Scientist: This site on a protein-tyrosine-phosphatase from Alteromonadales mixes greasy side chains with polar and charged ones. How does a small helical binder cover the first kind without stranding the second?

The target is MIDIHSHILPGVDDGAKTLTEALDMLKMAVDQGVTTQVLTPHIHYGRYENSKTDLAVRFAQFKQQVAVANIDITLRLGAEIRIGTELMQLVQQDNVPWLGTYQGKKTFLLEFPRIDVPHGSDNLVRWLLQKDIIPIIVHPERNKTFLNYPHKLKVFTDMGCPLQVTASSLIGKFGDDVKQNAIELIEHNHVFAIASDCHNLKGRAPDLKPSISALNGIIPQDRIHTLISGNPASLFESRETRDPFHSTSKVDVIY

The starting 63-residue binder is DLRRILKALMRINFDLLYNFSTFSKKNGASSEQKREFKRIYMALLRIYRAVRAEVLREERRER

The predicted pose of the binder on its target:
């Protein structure tokens, strides 16, 4: 399977703190059946002020350590980007660590605040679409506003934004209401992928097998395979996204 | 209430960005219009960042 969302890159966010912890998390991911692991550290101005350039250096160093440790996994770099006014600057400056392509357009993981959907977020996403960028909305089942007001999520899915559900939501790690919301989103075919969003070796481990098993009898096996492998793999089919640091467009103007 | 101001500035920035982009795609924008828009947007972003820095300082004091 391909896991498109993790905080394994050590020392850059609230995920893995040390190289040893990060390597142990990768070993656990391999044991869960992960063959490609995308590292998606937070970019969140005011909290985790990571840059594409700094992340690329840390990623290259980490890849060397994974090879030394003989961990048989393919690594890619992306980011989980908190919605905010700086996102426009990232796009304009070609400083987004792109996840890949979705429907022939660049994509990245877009995070809303857990208890809020900032006013004007719809217009920011419309602007992204005008720039031929389709964001993937992550863990919408865990957002209190989307939980209480599902029509606010529908705004983004009507625009064509795909969703990524956190695997451990399906086993109740975030409560029964989040679990039920995750299942409903999957059943209504809004979900593009299921991913770990793992942070540590404890309560946020890369614990994918039980989460996938929870979908048995809820959706067909070919749909499960699509969510954990087929759709994730399609992100990397473009030549331009096979090298995550390759820029394929010049964003010359803020428009 | 700095948090309310921050939310209003974010909305203003997002709306302005989308509205100008839509105008430019529909009607074309001159090089001068694009430069003036960039100046205005960047000034608003600087104000937004200043307000956010104060909100974050208040949050740290509350912890």
């Amino acid at each position: 399977m391909i896991d498109i969302h993790s905080h394994i890159l050590p020392g850059v966010d609230d995920g893995a703190k040390t190289l040893t912890e990060a390597l142990d998390m990768l070993k656990m991911a391999v044991d869960q059946g992960v063959t490609t692991q995308v590292l998606t550290p937070h970019i969140h101005y005011g909290r985790y002020e990571n840059s594409k350039t700094d992340l690329a250096v840390r990623f290259a160093q980490f890849k060397q350590q994974v090879a030394v440790a003989n961990i048989d996994i393919t690594l890619r770099l992306g980011a989980e980007i908190r919605i905010g006014t700086e996102l426009m600057q990232l796009v304009q400056q070609d400083n987004v660590p792109w996840l890949g392509t979705y429907q022939g357009k660049k994509t990245f993981l877009l995070e809303f605040p857990r208890i809020d959907v900032p006013h004007g977020s719809d217009n920011l996403v419309r602007w992204l679409l005008q720039k031929d960028i389709i964001p993937i909305i992550v863990h919408p089942e865990r957002n209190k506003t989307f939980l209480n007001y599902p029509h606010k999520l529908k705004v983004f899915t009507d625009m064509g934004c795909p969703l990524q559900v956190t695997a451990s939501s399906l086993i109740g790690k975030f409560g029964d209401d989040v679990k039920q919301n995750a299942i409903e989103l999957i059943e209504h075919n809004h979900v593009f992928a299921i991913a770990s969003d793992c942070h540590n070796l404890k309560g946020r481990a890369p614990d994918l097998k039980p989460s996938i098993s929870a979908l048995n009898g809820i959706i067909p096996q070919d749909r499960i395979h699509t969510l954990i492998s087929g759709n994730p793999a399609s992100l990397f089919e473009s030549r331009e996204t096979r090298d995550p640091f390759h820029s394929t467009s010049k964003v010359d103007v803020i428009y | 209430d700095l948090r309310r101001i921050l939310k209003a500035l974010m909305r203003i920035n997002f709306d302005l960005l989308y509205n100008f982009s839509t105008f430019s795609k529909k009607n074309g924008a001159s090089s001068e219009q694009k430069r003036e828009f960039k100046r205005i947007y960047m000034a608003l972003l600087r104000i937004y960042r200043a307000v956010r820095a104060e909100v974050l300082r208040e949050e740290r004091r509350e912890r």

Colleague: We can compare each step with the best design so far, the reference. All the structures and binding outcomes here are computed, not measured.

Scientist: Take D15F+F37T. In the binder's first helix, Asp15 hydrogen-bonds to target Asn123, and in its second, Phe37 rests against target Ile254. Beneficial, detrimental or neutral?

Colleague: Strongly detrimental in the prediction, with no reliable bound structure. Phenylalanine cannot keep that hydrogen bond and threonine offers less greasy surface, so either edit could be responsible.

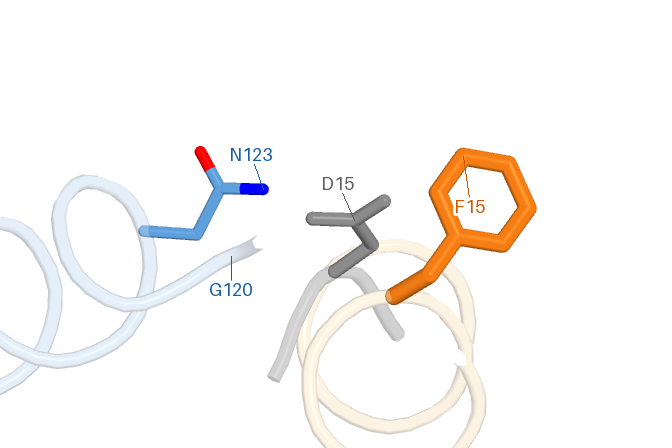
D15F near target Gly120 and Asn123, with the old side chain gray, the new one orange and target residues blue. Dashes in these pictures mark polar contacts in a single prediction; the text goes by what most predictions agree on, which may be fewer bonds.

Scientist: Binder Phe20 and Lys34 both lie against target Tyr255. What happens to binding with F20M+K34W?

Colleague: It is predicted to deteriorate sharply, and the binder's placement becomes uncertain. Losing a ring at 20 or swapping charge for bulk at 34 may disturb packing against the target's tail.

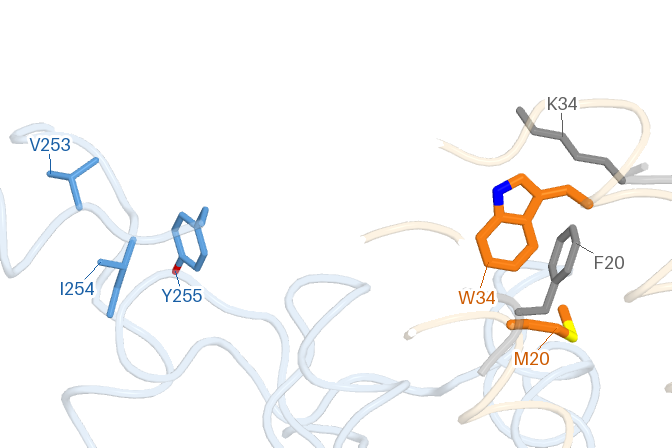
F20M+K34W beside target Val253, Ile254 and Tyr255.

Scientist: D15L alone replaces the aspartate bonded to target Asn123. Improvement or regression?

Colleague: A large predicted regression, without a dependable pose. Leucine is close to aspartate in size but its side chain cannot hydrogen-bond, which suggests this position needs polarity.

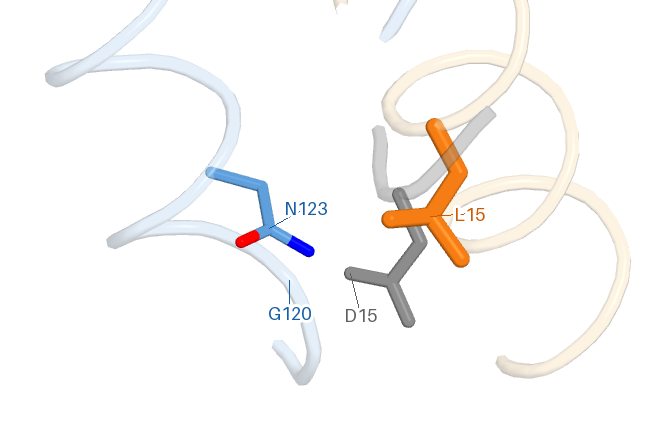
D15L near target Gly120 and Asn123.

Scientist: Binder Leu17 touches target Met88 and Trp127, while Arg49 forms a salt bridge with target Glu86 and a hydrogen bond with Gln89. Does L17T+R49F weaken the interaction?

Colleague: No, the modelled interaction tightens, and this becomes the reference. Thr17 keeps leucine's partners, and Phe49 lies against Glu86 and Gln89. Binder Asn13 gains a hydrogen bond to target Thr85, and binder Phe14 shifts toward target Met88. The smaller threonine may let the helix settle differently, but neither edit is isolated.

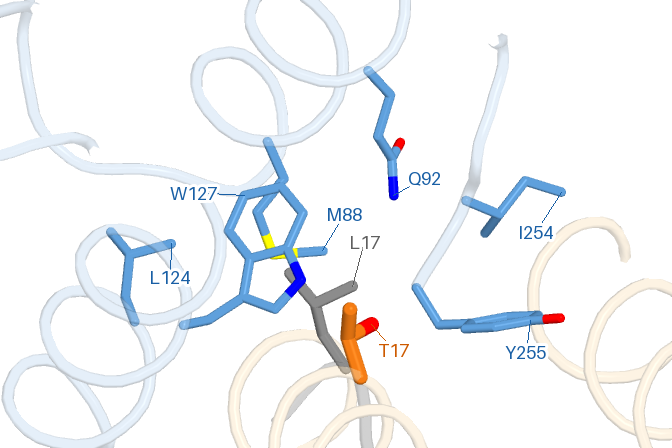
L17T among target Met88, Leu124 and Trp127.

Scientist: Binder Asn13 bonds to target Thr85, Asp15 bonds to target Asn123, and Val55 has no lasting target contact. Does N13S+D15N+V55I gain affinity?

Colleague: Yes, predicted affinity improves, and all three edits carry forward. Ser13 keeps its hydrogen bond and also nestles against Thr85, Asn15 still bonds to Asn123, and Ile55 stays uninvolved. The credit cannot be divided, but position 15 apparently manages without a negative charge.

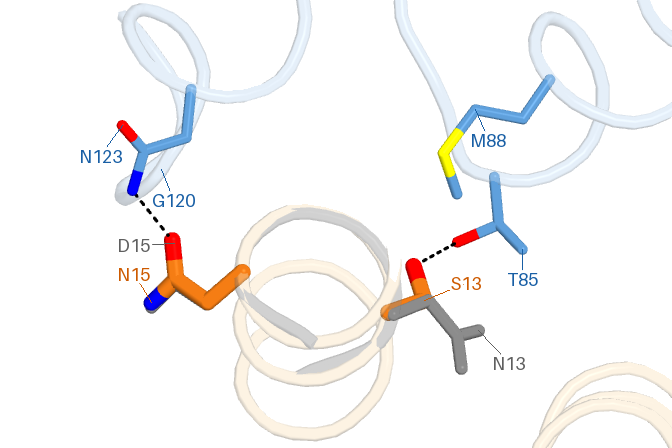
N13S+D15N near target Thr85, Met88, Gly120 and Asn123.

Scientist: Binder Phe14 sits among target Gly84, Met88, Gly120, Ser121 and Leu124. Does F14S damage the interface?

Colleague: Yes, computed binding suffers badly, and no convincing complex emerges. Glycines leave room for a ring to approach the backbone, and methionine and leucine supply greasy walls. Serine would probably leave that hollow empty.

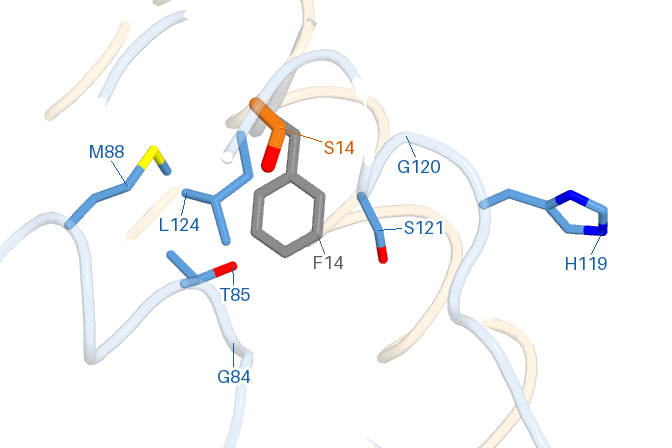
F14S laid onto the reference pose, among target Gly84, Met88, Gly120, Ser121 and Leu124.

Scientist: Binder Tyr18 lies along target Asn123, Arg126, Trp127 and Gln130. Tyr48 touches target Thr85 and hydrogen-bonds to Glu86. How would you label Y18H+Y48H?

Colleague: Heavily detrimental, by prediction, with the pose unresolved. Histidine is shorter and more polar, so it may cover these surfaces poorly, though either position could account for the loss.

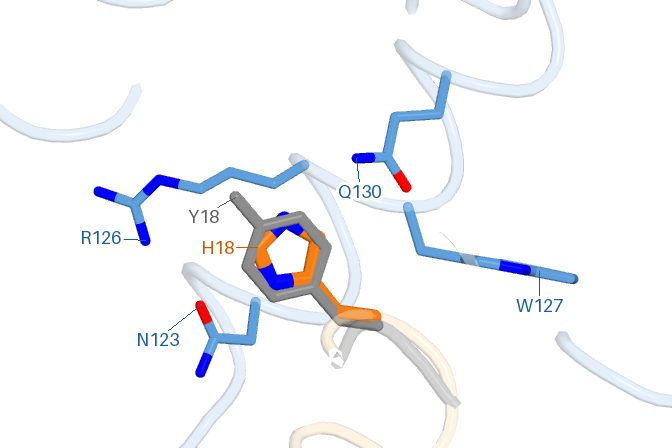
Y18H beside target Asn123, Arg126, Trp127 and Gln130.

Scientist: Binder Phe14 occupies its hollow, Tyr18 lies by target Trp127, and Phe49 touches target Glu86. Where does binding go with F14L+Y18W+F49Y?

Colleague: It is expected to fall steeply, and there is no trustworthy pose to inspect. Leucine lacks the flat ring and tryptophan needs more room. Shape may matter beyond greasiness, but the three edits obscure one another.

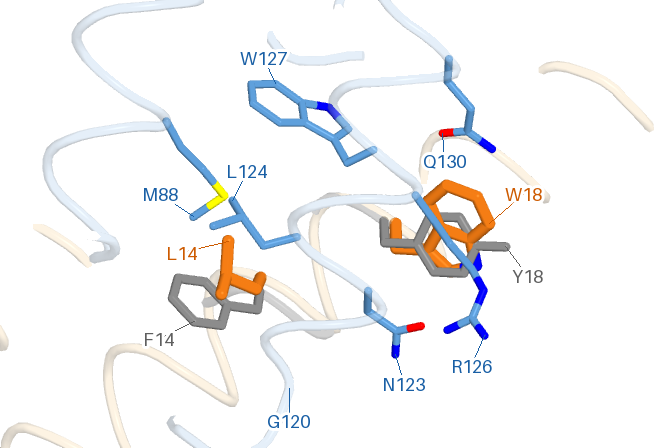
F14L+Y18W laid onto the reference pose, near target Met88, Leu124, Arg126 and Trp127.

Scientist: Binder Lys34 now hydrogen-bonds to target Tyr255 and rests against it. Is K34Q a step forward or back?

Colleague: Back, in the prediction. Gln34 finds no stable partner on the target. Lysine's reach or positive charge probably helps it hold the end of the target chain.

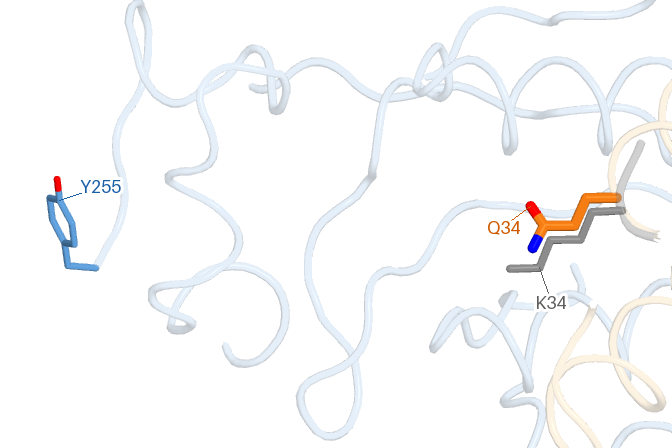
K34Q near target Tyr255.

Scientist: F49R puts arginine back where binder Phe49 leans on target Glu86. Does that loosen the interaction?

Colleague: No, it is predicted to tighten, giving a new reference. Arg49 restores the salt bridge, although binder Ser13 loosens from target Thr85 and binder Met10 leaves target Gly84. A cation plausibly suits that carboxylate better than a ring does. This also hints that L17T drove the earlier paired gain, though the background differs.

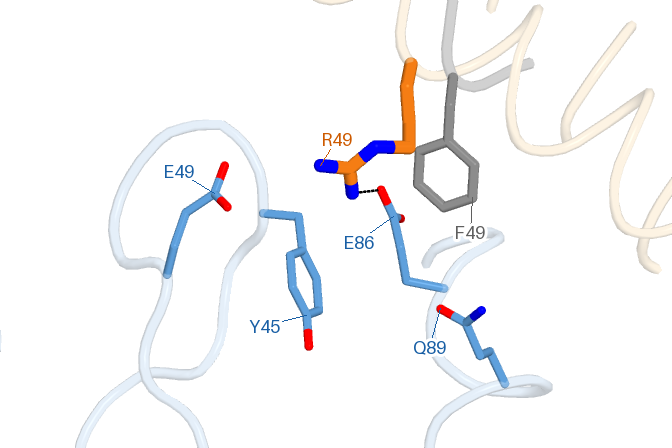
F49R near target Tyr45, Glu49, Glu86 and Gln89.

Scientist: In this reference, binder Lys34 touches target Ile254, Arg49 pairs with target Glu86, and Leu56 meets target Gly46. Does K34E+R49Y+L56A raise affinity?

Colleague: No, it greatly reduces predicted affinity. Glu34 and Ala56 both lose hold of the target. Tyr49 touches target Tyr45 and Glu86 and hydrogen-bonds to Gln89, but that apparently cannot offset losing the salt bridge and the contacts at both ends of the helix.

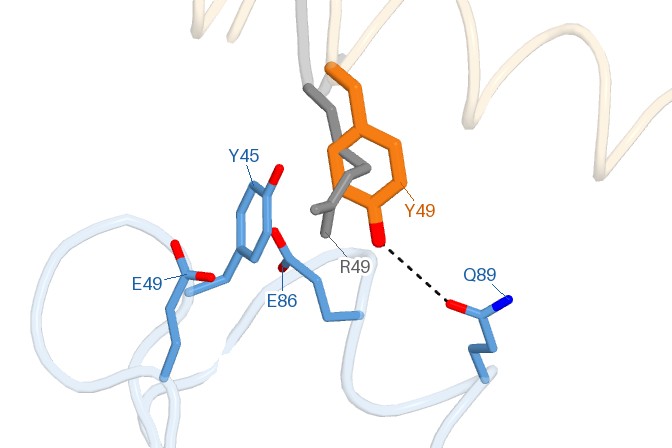
R49Y near target Tyr45, Glu49, Glu86 and Gln89.

Scientist: Binder Ser13 only grazes target Thr85 and Met88, and Tyr18 still lies by target Trp127. Tyr41 packs against target Met88 and hydrogen-bonds with Thr85 and Gln89. Would S13K+Y18F+Y41Q harm the interface?

Colleague: Yes, modelled binding suffers severely, with no settled pose. Lysine could crowd position 13, Phe18 lacks the hydroxyl, and Gln41 lacks the ring. Any of these might be the cause.

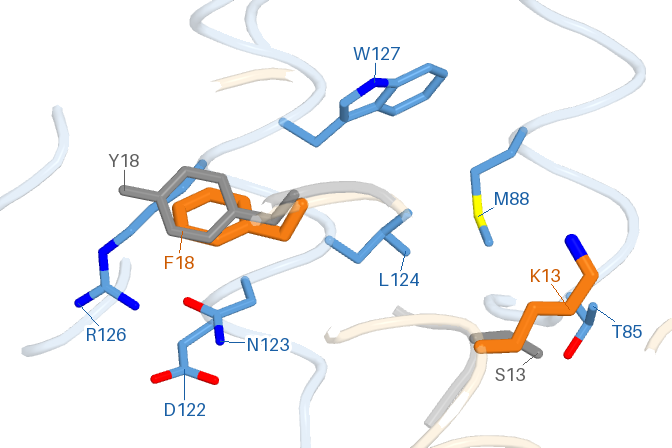
S13K+Y18F laid onto the reference pose, near target Thr85, Met88, Asn123 and Trp127.

Scientist: Binder Tyr41 has those same contacts, and Arg52 lies against target Tyr45 while forming a salt bridge with Glu86. Which label fits Y41I+R52Y?

Colleague: Detrimental, as computed. Ile41 only brushes target Gln89. Tyr52 bonds to the backbone of target Tyr45 and packs there and on Gly46, while binder Leu45 and Tyr48 lose touch with Glu86. The new loop contacts seem not to repay the losses around target Thr85 and Glu86.

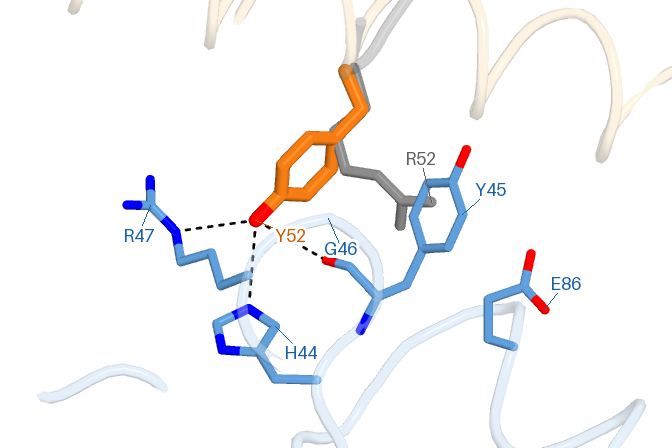
R52Y near target Tyr45, Gly46 and Glu86.

Scientist: Binder Met10 rests on target Pro118, and Arg49 pairs with target Glu86. What does M10I+R49Y do to binding?

Colleague: It is predicted to deteriorate greatly. Ile10 leaves Pro118 and just skims target Thr85, and Tyr49 trades the salt bridge for a hydrogen bond to target Gln89. Binder Lys7 also loses its salt bridge to target Asp116. Branched isoleucine may lack methionine's reach, though the lost charge pairs could matter as much.

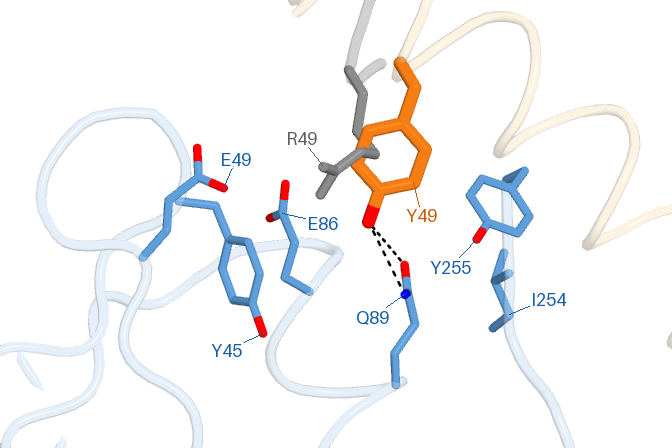
R49Y near target Tyr45, Glu86 and Gln89.

Scientist: M10H+R49K changes the same binder residues, facing target Pro118 and Glu86. Better or worse than the reference?

Colleague: Worse, in the prediction. His10 keeps the Pro118 contact, but Lys49 touches Glu86 without a salt bridge, and the bridge from binder Lys7 disappears. Positive charge alone may not replace arginine's longer, forked tip, although the histidine could share the blame.

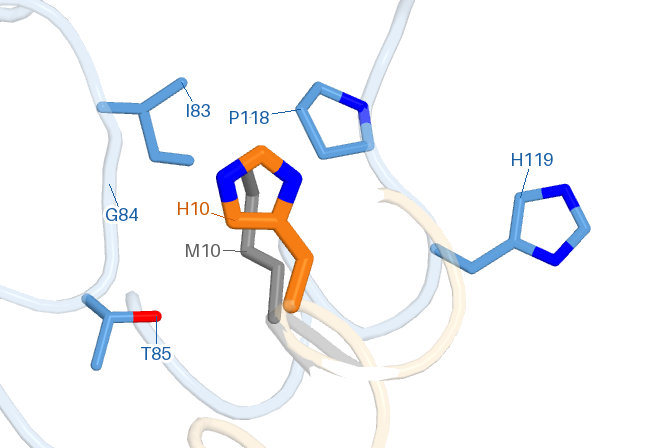
M10H near target Thr85, Pro118 and His119.

Scientist: Again from binder Met10 on target Pro118 and Arg49 on target Glu86, does M10W+R49N weaken the interaction?

Colleague: Yes, it is expected to weaken drastically, and the bound arrangement is unclear. Tryptophan may be too bulky there, and short, neutral asparagine cannot form a salt bridge.

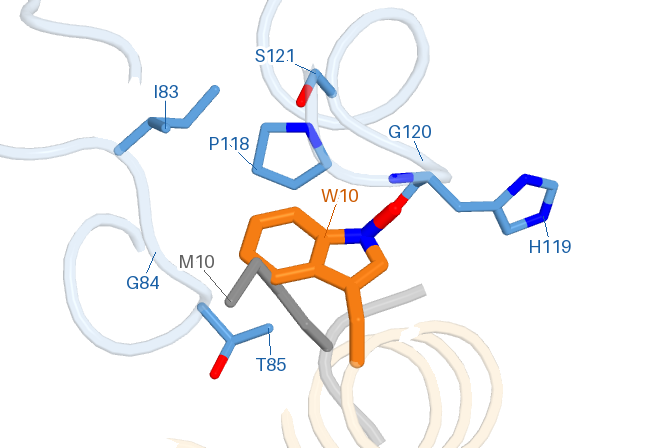
M10W near target Gly84, Thr85, Pro118 and His119.

Scientist: Which design comes out best overall?

Colleague: The one reached with F49R, which differs from the start by N13S+D15N+L17T+V55I. It is predicted to bind far better than the start, with a confidently modelled interface.

Its sequence is DLRRILKALMRISFNLTYNFSTFSKKNGASSEQKREFKRIYMALLRIYRAVRAEILREERRER

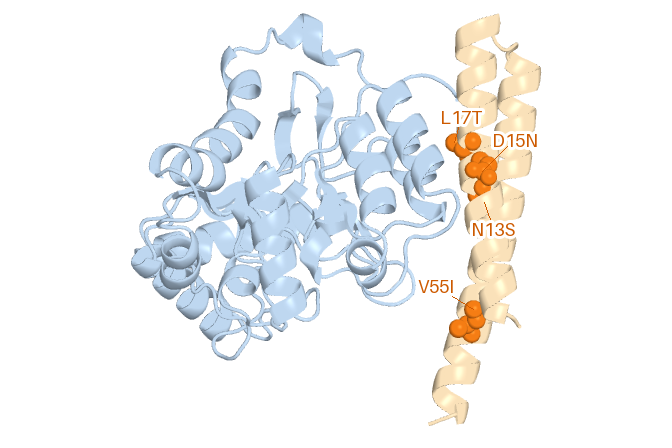
The final complex, with the target pale blue, the binder pale orange and side chains that differ from the start as orange spheres.

Scientist: So what does this target want from a binder?

Colleague: On the binder's first helix, the predictions favor phenylalanine at 14 in the hollow by target Met88 and Leu124, and a small polar partner for target Asn123 at 15. Thr17 and Tyr18 cover target Trp127, and Met10 covers Pro118. On the second helix, they favor lysine at 34 by the target's tail, tyrosines at 41 and 48, and arginines at 49 and 52 for target Glu86.

They argue against serine at 14, greasy residues at 15, glutamine at 34 and giving up the Glu86 salt bridges. The preferences at 10, 17, 18, 41, 48 and 52 are less certain, because those positions only change alongside others.